# A nanobody on ribosomal protein bL21, read one substitution at a time

The target is bL21, a protein of the large ribosomal subunit, here from Bacteroidota; the chain shown may be one domain of it. The binder is a nanobody, a single antibody domain that binds mainly through three loops, CDR1 to CDR3. Both chains are numbered sequentially from their first residue, so the nanobody numbers are not those of a standard antibody scheme.

Target sequence: MYVIVEIAGFQYKVYQDRFVYIPRLKQKEGENVTFNRVLLLERSGDVTIGTPFIKKIQVIGKVLSHIKSDKIIVFKKKRRKGYQIKQGHRQKLTKLKIISINME

Starting nanobody: QVQLQESGGGLVQAGGSLRLSCAASGRTSDIYLMGWFRQAPGKEREFVAAVLVENGRTYNADSVKGRFTISRDNAKNTVSLQMNSLKPEDTAVYYCAALLLHNGPGSKPYYWGQGTQVTVSS

The predicted pose of the binder on its target:
Amino acid sequence: MYVIVEIAGFQYKVYQDRFVYIPRLKQKEGENVTFNRVLLLERSGDVTIGTPFIKKIQVIGKVLSHIKSDKIIVFKKKRRKGYQIKQGHRQKLTKLKIISINME
Amino acid sequence: QVQLQESGGGLVQAGGSLRLSCAASGRTSDIYLMGWFRQAPGKEREFVAAVLVENGRTYNADSVKGRFTISRDNAKNTVSLQMNSLKPEDTAVYYCAALLLHNGPGSKPYYWGQGTQVTVSS
């Protein structure tokens, strides 16, 4: 059983007791967060598909940690100087454990 | 962005058959699922059939099991709905839909076609 849930404008395929990396949340480590924007439920070979969201399904996640991703290189070009600047950038992420997927 | 174009709708007598087709274009990478929904006048849009792109597994609503078959064309990003043993209650606008994974903020989780009319006369 899994669901596809929308978190911060991104769609994640999630399973109970697994974790995902998502854009950084405001909640502190150890806090639970509820997500209601469920697009798809797969259960025992059957699929429920929302239009766009399935009613009465909740995904409960627990914030495990807040981290920065691996460094990525971002090029900036300054118009007046005609050169490129190489900068490192790391995305702010939250490691979220999926505690439960509740169906009413 | 993804664009969906349905074809194959029309008028058919009860017991007849139709085959719908849907072609996806644009940014079609990361399509997770393609499928068909329908909406009859005065009713909510309902699920008909879907296929997972990754493994080709198909799903049908109970109301159409044994009569409708969804398939994905190996020519990529095209799905078809073979509708057999059609009944007047199958009369509806049929919409192609695509669900994408890993869309960013401001993008739509589902993309929808404009719909194609299927009318089944008794």

The structures are models, and every verdict on binding comes from a computed judgement of the interface, not from an experiment.

The starting nanobody sat across target strands and the loops beside them. From CDR1, Tyr32 hydrogen-bonded to the target's Tyr2 and lay against Ile4, while Leu33 met Ile49. CDR2 supplied Tyr59, which covered Gly45, Asp46 and Val47. CDR3 did much of the work: Leu99 rested on Leu39 and Leu40, Leu101 on Ile4 and Gln11, Pro105 on Phe10, and Tyr110 on a patch including Leu39 and Pro52. Framework residues Phe37, Phe47 and Trp112 filled in around Ile49 and Thr51.

## 1. Ala50 to Gly and Leu100 to Met

This design carried Ala50 to Gly in CDR2 and Leu100 to Met in CDR3, and predicted binding was improved. Both substitutions became part of the incumbent. Neither residue had been a major contact: Ala50 grazed the target's Ile49, and Gly50 no longer touched anything steadily, while position 100 made only light contact with Gln11 before and after. Elsewhere, Tyr32 gained contact with Leu40 and Tyr59 lost Gly45. These small shifts do not explain the gain.

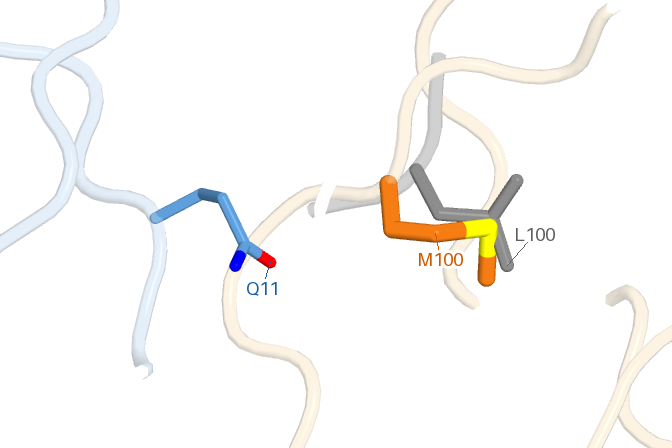
Close-up of Leu100 to Met near the target's Gln11, with the old side chain in gray, the new one in orange and the target's residues in blue. Throughout, dashed lines are the polar contacts of just the one model drawn; some don't hold up in repeat predictions, and the text doesn't count them.

## 2. Tyr59 to Met and Leu101 to Phe

With Tyr59 to Met in CDR2 and Leu101 to Phe in CDR3, the design was far less likely to bind, by the model, and the incumbent stayed. In the incumbent, Tyr59 lay over Asp46 and Val47, and Leu101 nestled among Ile4, Gln11, Tyr12 and Lys13. The variant could not be placed reliably, so its new contacts are unknown. Phe is bulkier than Leu and Met lacks an aromatic ring; either change may have hurt, and the pair cannot be separated.

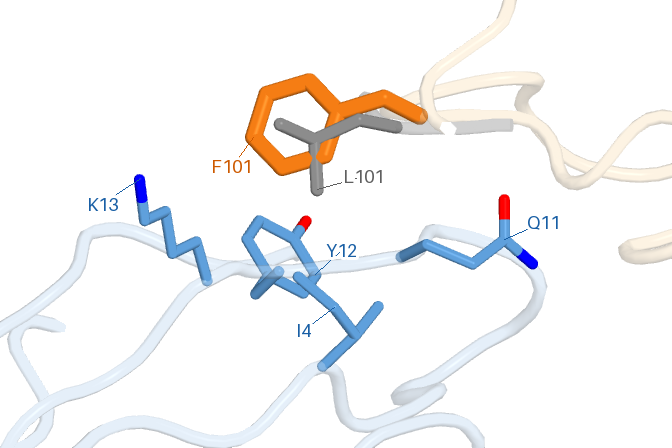
Close-up of Leu101 to Phe among the target's Ile4, Gln11, Tyr12 and Lys13.

## 3. Gly104 to Asn and Lys108 to Leu

Gly104 to Asn and Lys108 to Leu, both in CDR3, were together predicted to be deleterious, so neither was kept. Gly104 touched the target's Gly9 and Phe10 lightly, and Asn104 did the same. Lys108 had no steady partner; Leu108 just reached Gln11. The contact list therefore offers no clear cause. One possibility is that a side chain at 104, where glycine has none, was poorly accommodated.

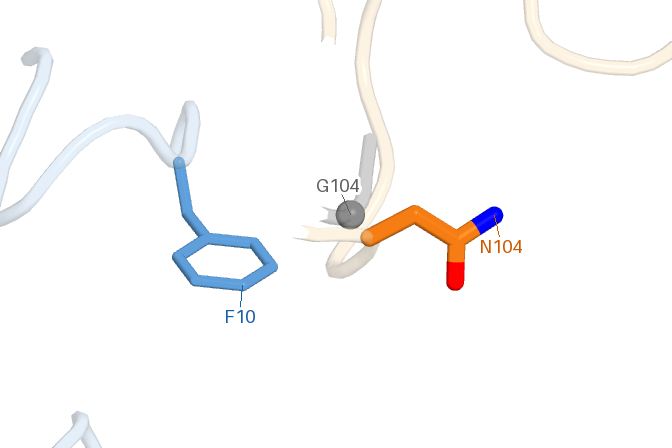
Close-up of Gly104 to Asn beside the target's Phe10.

## 4. Leu99 to Phe and Pro105 to Tyr

Computed binding went down when Leu99 became Phe and Pro105 became Tyr, and the incumbent was unchanged. In the incumbent, Leu99 pressed on the target's Leu39 and Leu40, and Pro105 covered Phe10. No trustworthy placement emerged for the variant. Both replacements are larger than the originals, so crowding is a reasonable inference, though not one the model could show.

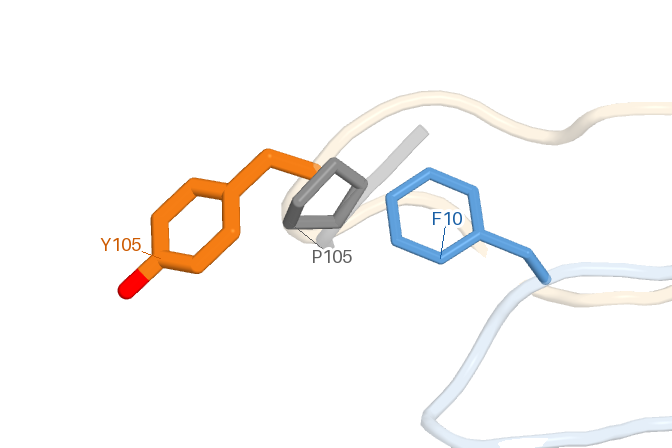
Close-up of Pro105 to Tyr facing the target's Phe10.

## 5. Leu52 to Arg and Pro109 to Leu

Leu52 to Arg in CDR2 and Pro109 to Leu in CDR3 made a design strongly inferior by the score, and both were dropped. Leu52 had brushed the target's Tyr2, whereas Pro109 lay firmly on Gln11 and Leu39. The variant's position was too uncertain to read its contacts. Arg brings a charge to a spot held by a nonpolar residue, and Leu lacks proline's rigid ring; which mattered more is unresolved.

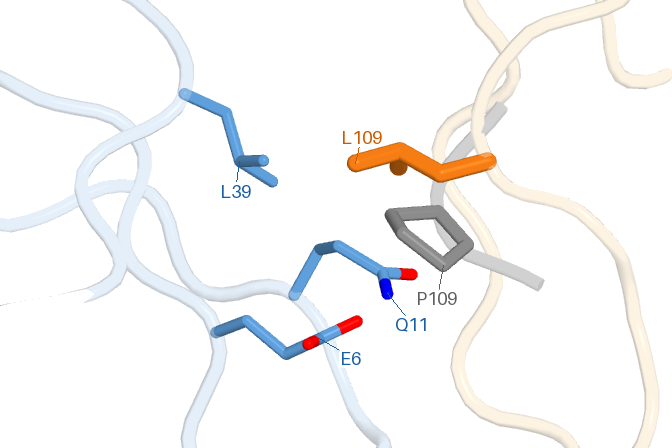
Close-up of Pro109 to Leu near the target's Glu6, Gln11 and Leu39.

## 6. Tyr32 to Val and Leu99 to Phe

Tyr32 to Val in CDR1, joined with Leu99 to Phe in CDR3, was predicted to be highly deleterious, and the incumbent held. Tyr32 had hydrogen-bonded to the target's Tyr2 and packed against Tyr2, Ile4 and Leu40; Leu99 had covered Leu39 and Leu40. The model did not settle on a dependable arrangement for the variant. Val is much smaller than Tyr and has no ring, so it probably could not cover the same surface.

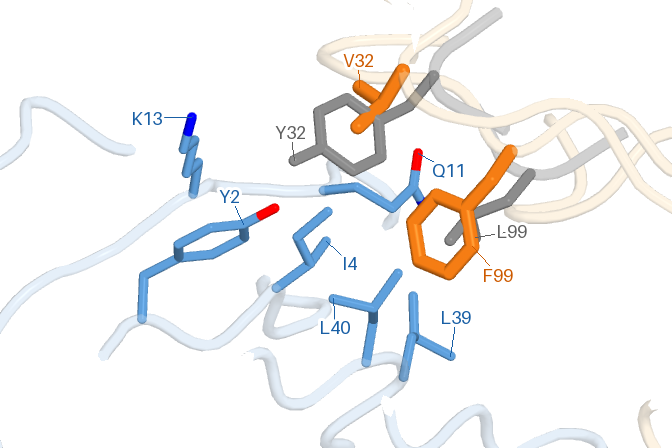
Close-up of Tyr32 to Val and Leu99 to Phe around the target's Tyr2, Ile4, Gln11, Lys13, Leu39 and Leu40.

## 7. Arg57 to His and Leu101 to His

Replacing Arg57 in CDR2 and Leu101 in CDR3 with His sharply reduced predicted binding, and neither substitution was retained. The side chain of Arg57 had hydrogen-bonded to the backbone of the target's Gly45, while Leu101 had packed among Ile4, Gln11, Tyr12 and Lys13. The variant's contacts could not be assigned with confidence. At 101, a polar ring is a plausible mismatch for a site where the incumbent used an aliphatic side chain.

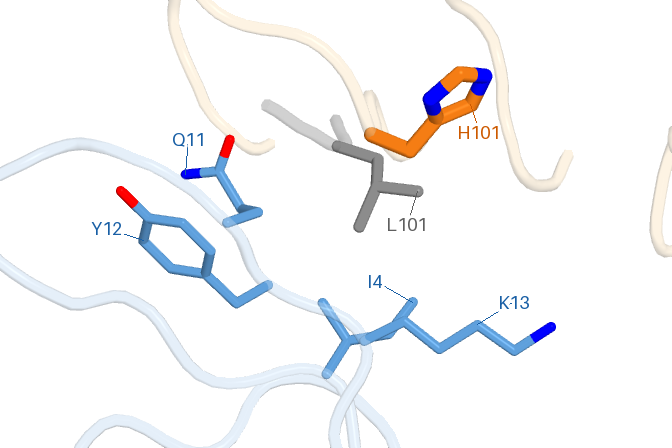
Close-up of Leu101 to His among the target's Ile4, Gln11, Tyr12 and Lys13.

## 8. Leu52 to Gln and Leu99 to Asn

Leu52 to Gln and Leu99 to Asn gave a design much less likely to bind, by the model, leaving the incumbent in place. Leu52 touched the target's Tyr2 only lightly, but Leu99 sat on Leu39 and Leu40. Again the variant had no reliable placement. Asn is polar and would be expected to sit poorly against two leucines, though the change at 52 was tested at the same time.

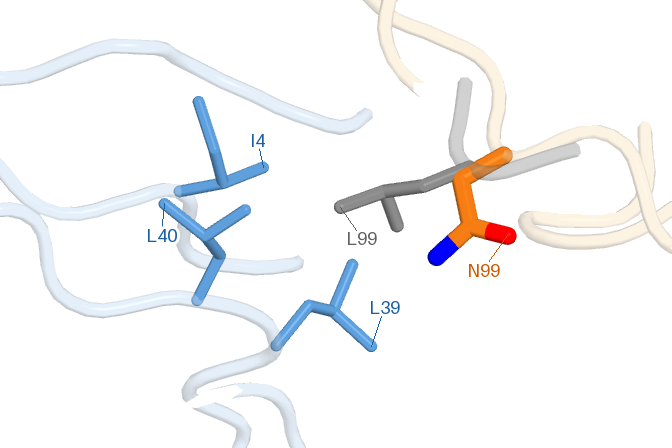
Close-up of Leu99 to Asn against the target's Ile4, Leu39 and Leu40.

## 9. Leu101 to Ile and Tyr110 to Ile

Leu101 to Ile and Tyr110 to Ile, both in CDR3, were superior by a large margin in the prediction, and both were carried forward. Locally, contacts thinned: Ile101 touched the target's Ile4, Gln11 and Lys13 only lightly, and Ile110 kept Pro52 but gave up Leu39. Elsewhere, Phe47 gained Val47, and Tyr59 gained Glu42 and Gly45. The improvement may reflect this better seating of the neighbours, but the two substitutions cannot be credited separately.

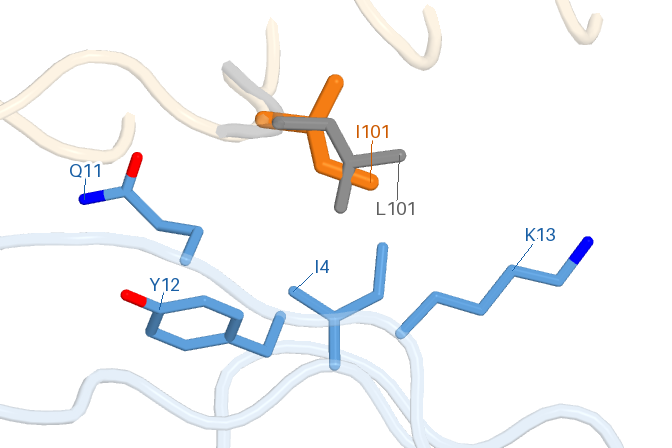
Close-up of Leu101 to Ile among the target's Ile4, Gln11, Tyr12 and Lys13.

## 10. Leu33 to Val and Gly104 to Glu

With Leu33 to Val in CDR1 and Gly104 to Glu in CDR3, computed binding went down steeply; the incumbent survived. Leu33 had packed on the target's Ile49, while the shorter Val33 only skimmed Ile49 and Leu40. Glu104 touched Gly9 and Phe10 as lightly as Gly104 had. Three other contacts vanished: Phe47 with Val47, Tyr59 with Glu42, and the hydrogen bond from the backbone of Asn103 to Gln11. Val's smaller size probably contributed.

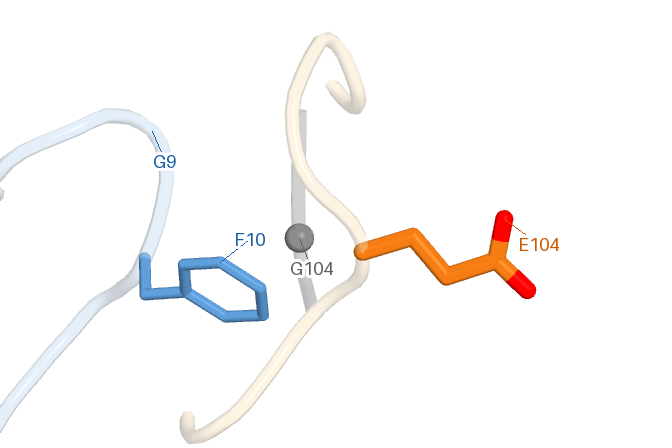
Close-up of Gly104 to Glu beside the target's Gly9 and Phe10.

## 11. Pro105 to His and Ile110 to Tyr

Pro105 to His, together with the return of Ile110 to Tyr, was predicted to be strongly deleterious, and the incumbent kept Pro105 and Ile110. Pro105 had covered the target's Gly9 and Phe10; His105 barely met Phe10. Tyr110 still lay on Pro52. The side chain of Tyr59 gained a hydrogen bond to the backbone of Gly45 but lost its packing on Glu42 and Gly45, and Phe47 lost Val47. One new hydrogen bond evidently did not offset the wider losses.

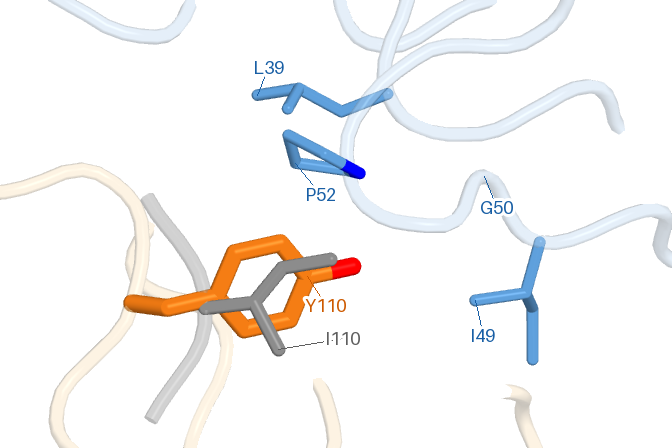
Close-up of Ile110 to Tyr near the target's Leu39, Ile49, Gly50 and Pro52.

## 12. Tyr59 to Lys and His102 to Tyr

Tyr59 to Lys in CDR2 and His102 to Tyr in CDR3 made predicted binding far poorer, so both were rejected. Tyr59 had spanned the target's Glu42, Gly45, Asp46 and Val47, and His102 had paired with Gln11, backbone to backbone. The variant's own pose was not dependable. Lys might look attractive beside acidic Glu42 and Asp46, but it lacks tyrosine's ring, and that loss may have outweighed its charge.

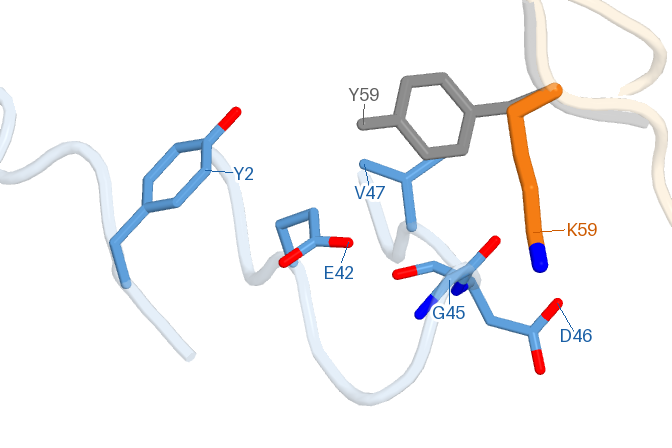
Close-up of Tyr59 to Lys, laid onto the earlier design's pose, near the target's Tyr2, Glu42, Gly45, Asp46 and Val47.

## 13. Ile101 to Val and His102 to Val

Ile101 to Val and His102 to Val, neighbours in CDR3, produced a design heavily inferior by the score, and the incumbent remained. Ile101 had only light contact with the target's Ile4, Gln11 and Lys13; His102 had contributed its backbone pairing with Gln11. No secure contacts could be read for the variant. Val is slightly smaller than Ile, but that modest difference does not by itself explain so large a drop, and the two effects remain entangled.

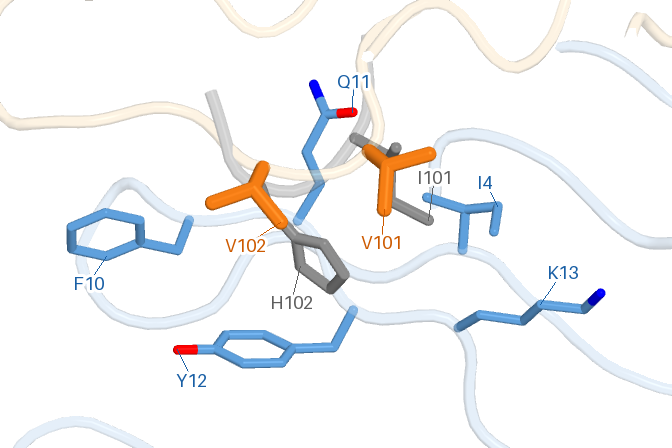
Close-up of Ile101 to Val and His102 to Val near the target's Ile4, Phe10, Gln11, Tyr12 and Lys13.

## 14. Tyr59 to Phe and Gly104 to Ser

Tyr59 to Phe and Gly104 to Ser left the design far less likely to bind, by the model, and neither entered the incumbent. Phe59 kept the target's Gly45, Asp46 and Val47 but lost Glu42. Ser104 touched Gly9 and Phe10 much as Gly104 had, while Pro105 lost Gly9. Phe differs from Tyr only by lacking the hydroxyl, so that polar group may matter beside Glu42, although the serine could share the blame.

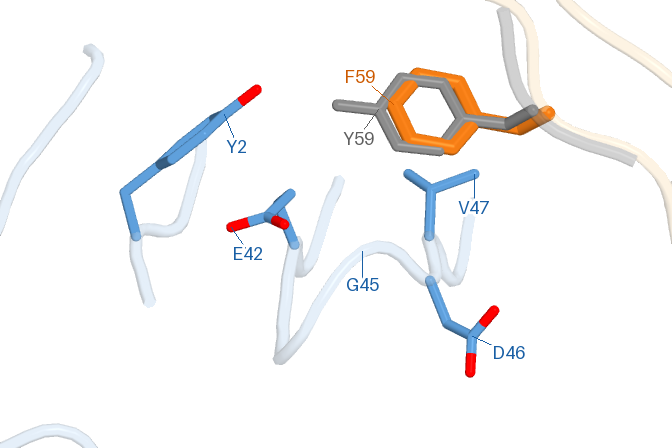
Close-up of Tyr59 to Phe near the target's Tyr2, Glu42, Gly45, Asp46 and Val47.

## 15. Tyr32 to Phe and Ile110 to Met

Tyr32 to Phe in CDR1 and Ile110 to Met in CDR3 were together predicted to be beneficial, and both joined the incumbent. Phe32 gave up the hydrogen bond to the target's Tyr2 but still packed on Tyr2, Ile4 and Leu40. Met110 stayed on Pro52, and Leu99 gained Ile4. The result suggests that the ring at 32 mattered more than its hydroxyl, with the caveat that Met110 may have supplied the gain.

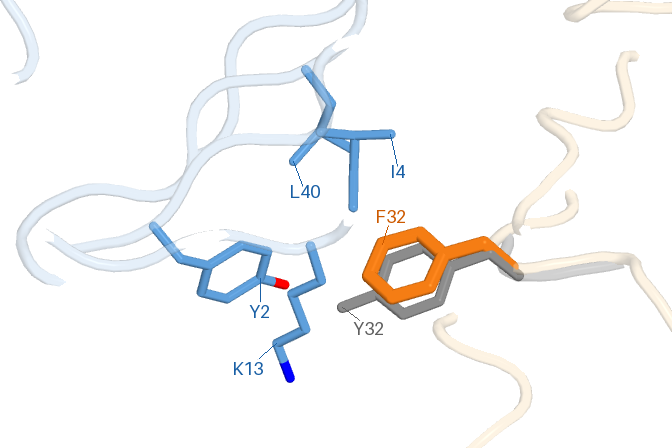
Close-up of Tyr32 to Phe near the target's Tyr2, Ile4, Lys13 and Leu40.

## 16. Leu33 to Met and Tyr59 to Met

With Met replacing both Leu33 and Tyr59, predicted binding was greatly reduced, and the incumbent stood. Met33 still packed on the target's Ile49, but Met59 retained only Val47, losing Glu42, Gly45 and Asp46. Pro109 gained Glu6, while Phe47 lost Val47, Leu99 lost Ile4 and Pro105 lost Gly9. The likeliest weakness is Met59, which has neither the ring nor the hydroxyl of Tyr.

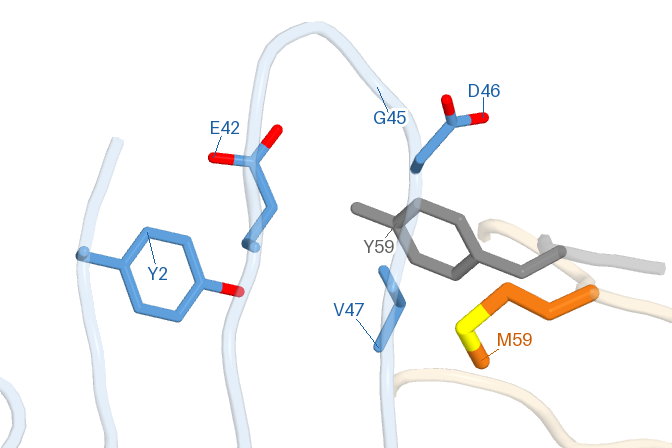
Close-up of Tyr59 to Met near the target's Tyr2, Glu42, Gly45, Asp46 and Val47.

## 17. Phe32 to Leu and Asn103 to Gln

Phe32 to Leu in CDR1 and Asn103 to Gln in CDR3 were predicted to be markedly deleterious, and neither was adopted. Leu32 held the target's Ile4 but lost Tyr2 and Leu40. Gln103 preserved the backbone hydrogen bond to Gln11 and added packing there, as did Ile101. Against that, Leu99 lost Ile4 and Pro105 lost Gly9. Losing the aromatic ring at 32 is the more plausible cause.

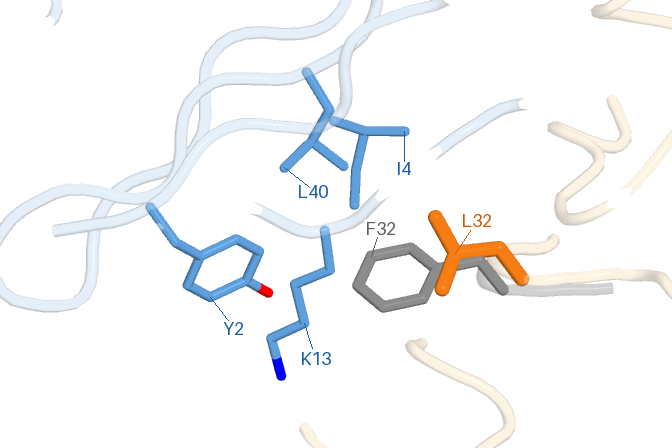
Close-up of Phe32 to Leu near the target's Tyr2, Ile4, Lys13 and Leu40.

## The final design

The best design was the incumbent formed by Tyr32 to Phe with Ile110 to Met. Relative to the start it carried Tyr32 to Phe, Ala50 to Gly, Leu100 to Met, Leu101 to Ile and Tyr110 to Met, and its predicted binding was far better.

Final nanobody: QVQLQESGGGLVQAGGSLRLSCAASGRTSDIFLMGWFRQAPGKEREFVAGVLVENGRTYNADSVKGRFTISRDNAKNTVSLQMNSLKPEDTAVYYCAALMIHNGPGSKPMYWGQGTQVTVSS

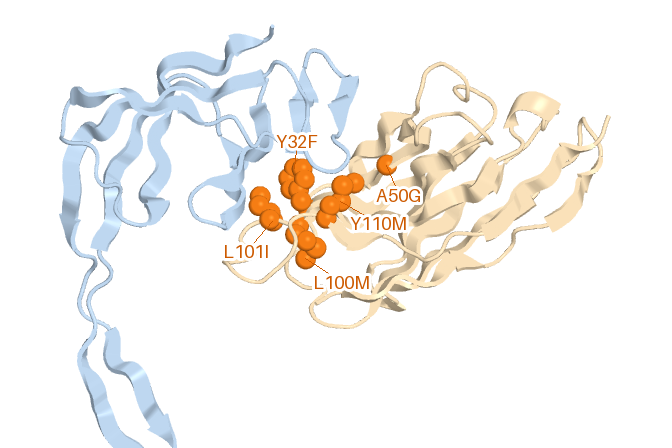
The whole final complex, with the target in pale blue, the binder in pale orange and the side chains that differ from the start shown as orange spheres.

## What this target wants from a binder

The predictions favor an aromatic ring at binder position 32, over the target's Tyr2, Ile4 and Leu40: Phe served well, while designs with Val or Leu fared badly. Position 59 favors Tyr, whose ring and hydroxyl suit the mixed surface of Glu42, Gly45, Asp46 and Val47. Designs with Phe, Lys or Met there all fell far behind, though always alongside a second substitution.

Leu remains the favored choice at 33, against Ile49, and at 99, against Ile4, Leu39 and Leu40. At 101, Ile was part of a large gain, whereas designs with Phe, His or Val lost. Position 110, on Pro52, appears to prefer a flexible nonpolar side chain such as Met to Tyr, again from paired evidence.

Pro105 and Pro109 are best left in place, covering Gly9 and Phe10, and Gln11 and Leu39, respectively. Gly104 is best kept without a side chain, since designs with Asn, Glu or Ser all did worse. His102 and Asn103 hold Gln11 through their backbones, and changing either coincided with large losses. In the final model, Glu54 and Arg57 also formed salt bridges with Lys13 and Glu42; replacing Arg57 with His accompanied a large loss.

What to avoid, then, is polarity against the leucines, extra bulk around 99 and 105, and any trade of the aromatic rings at 32 and 59 for aliphatic chains. A single added hydrogen bond or a matching charge did not compensate for poorer packing in these predictions.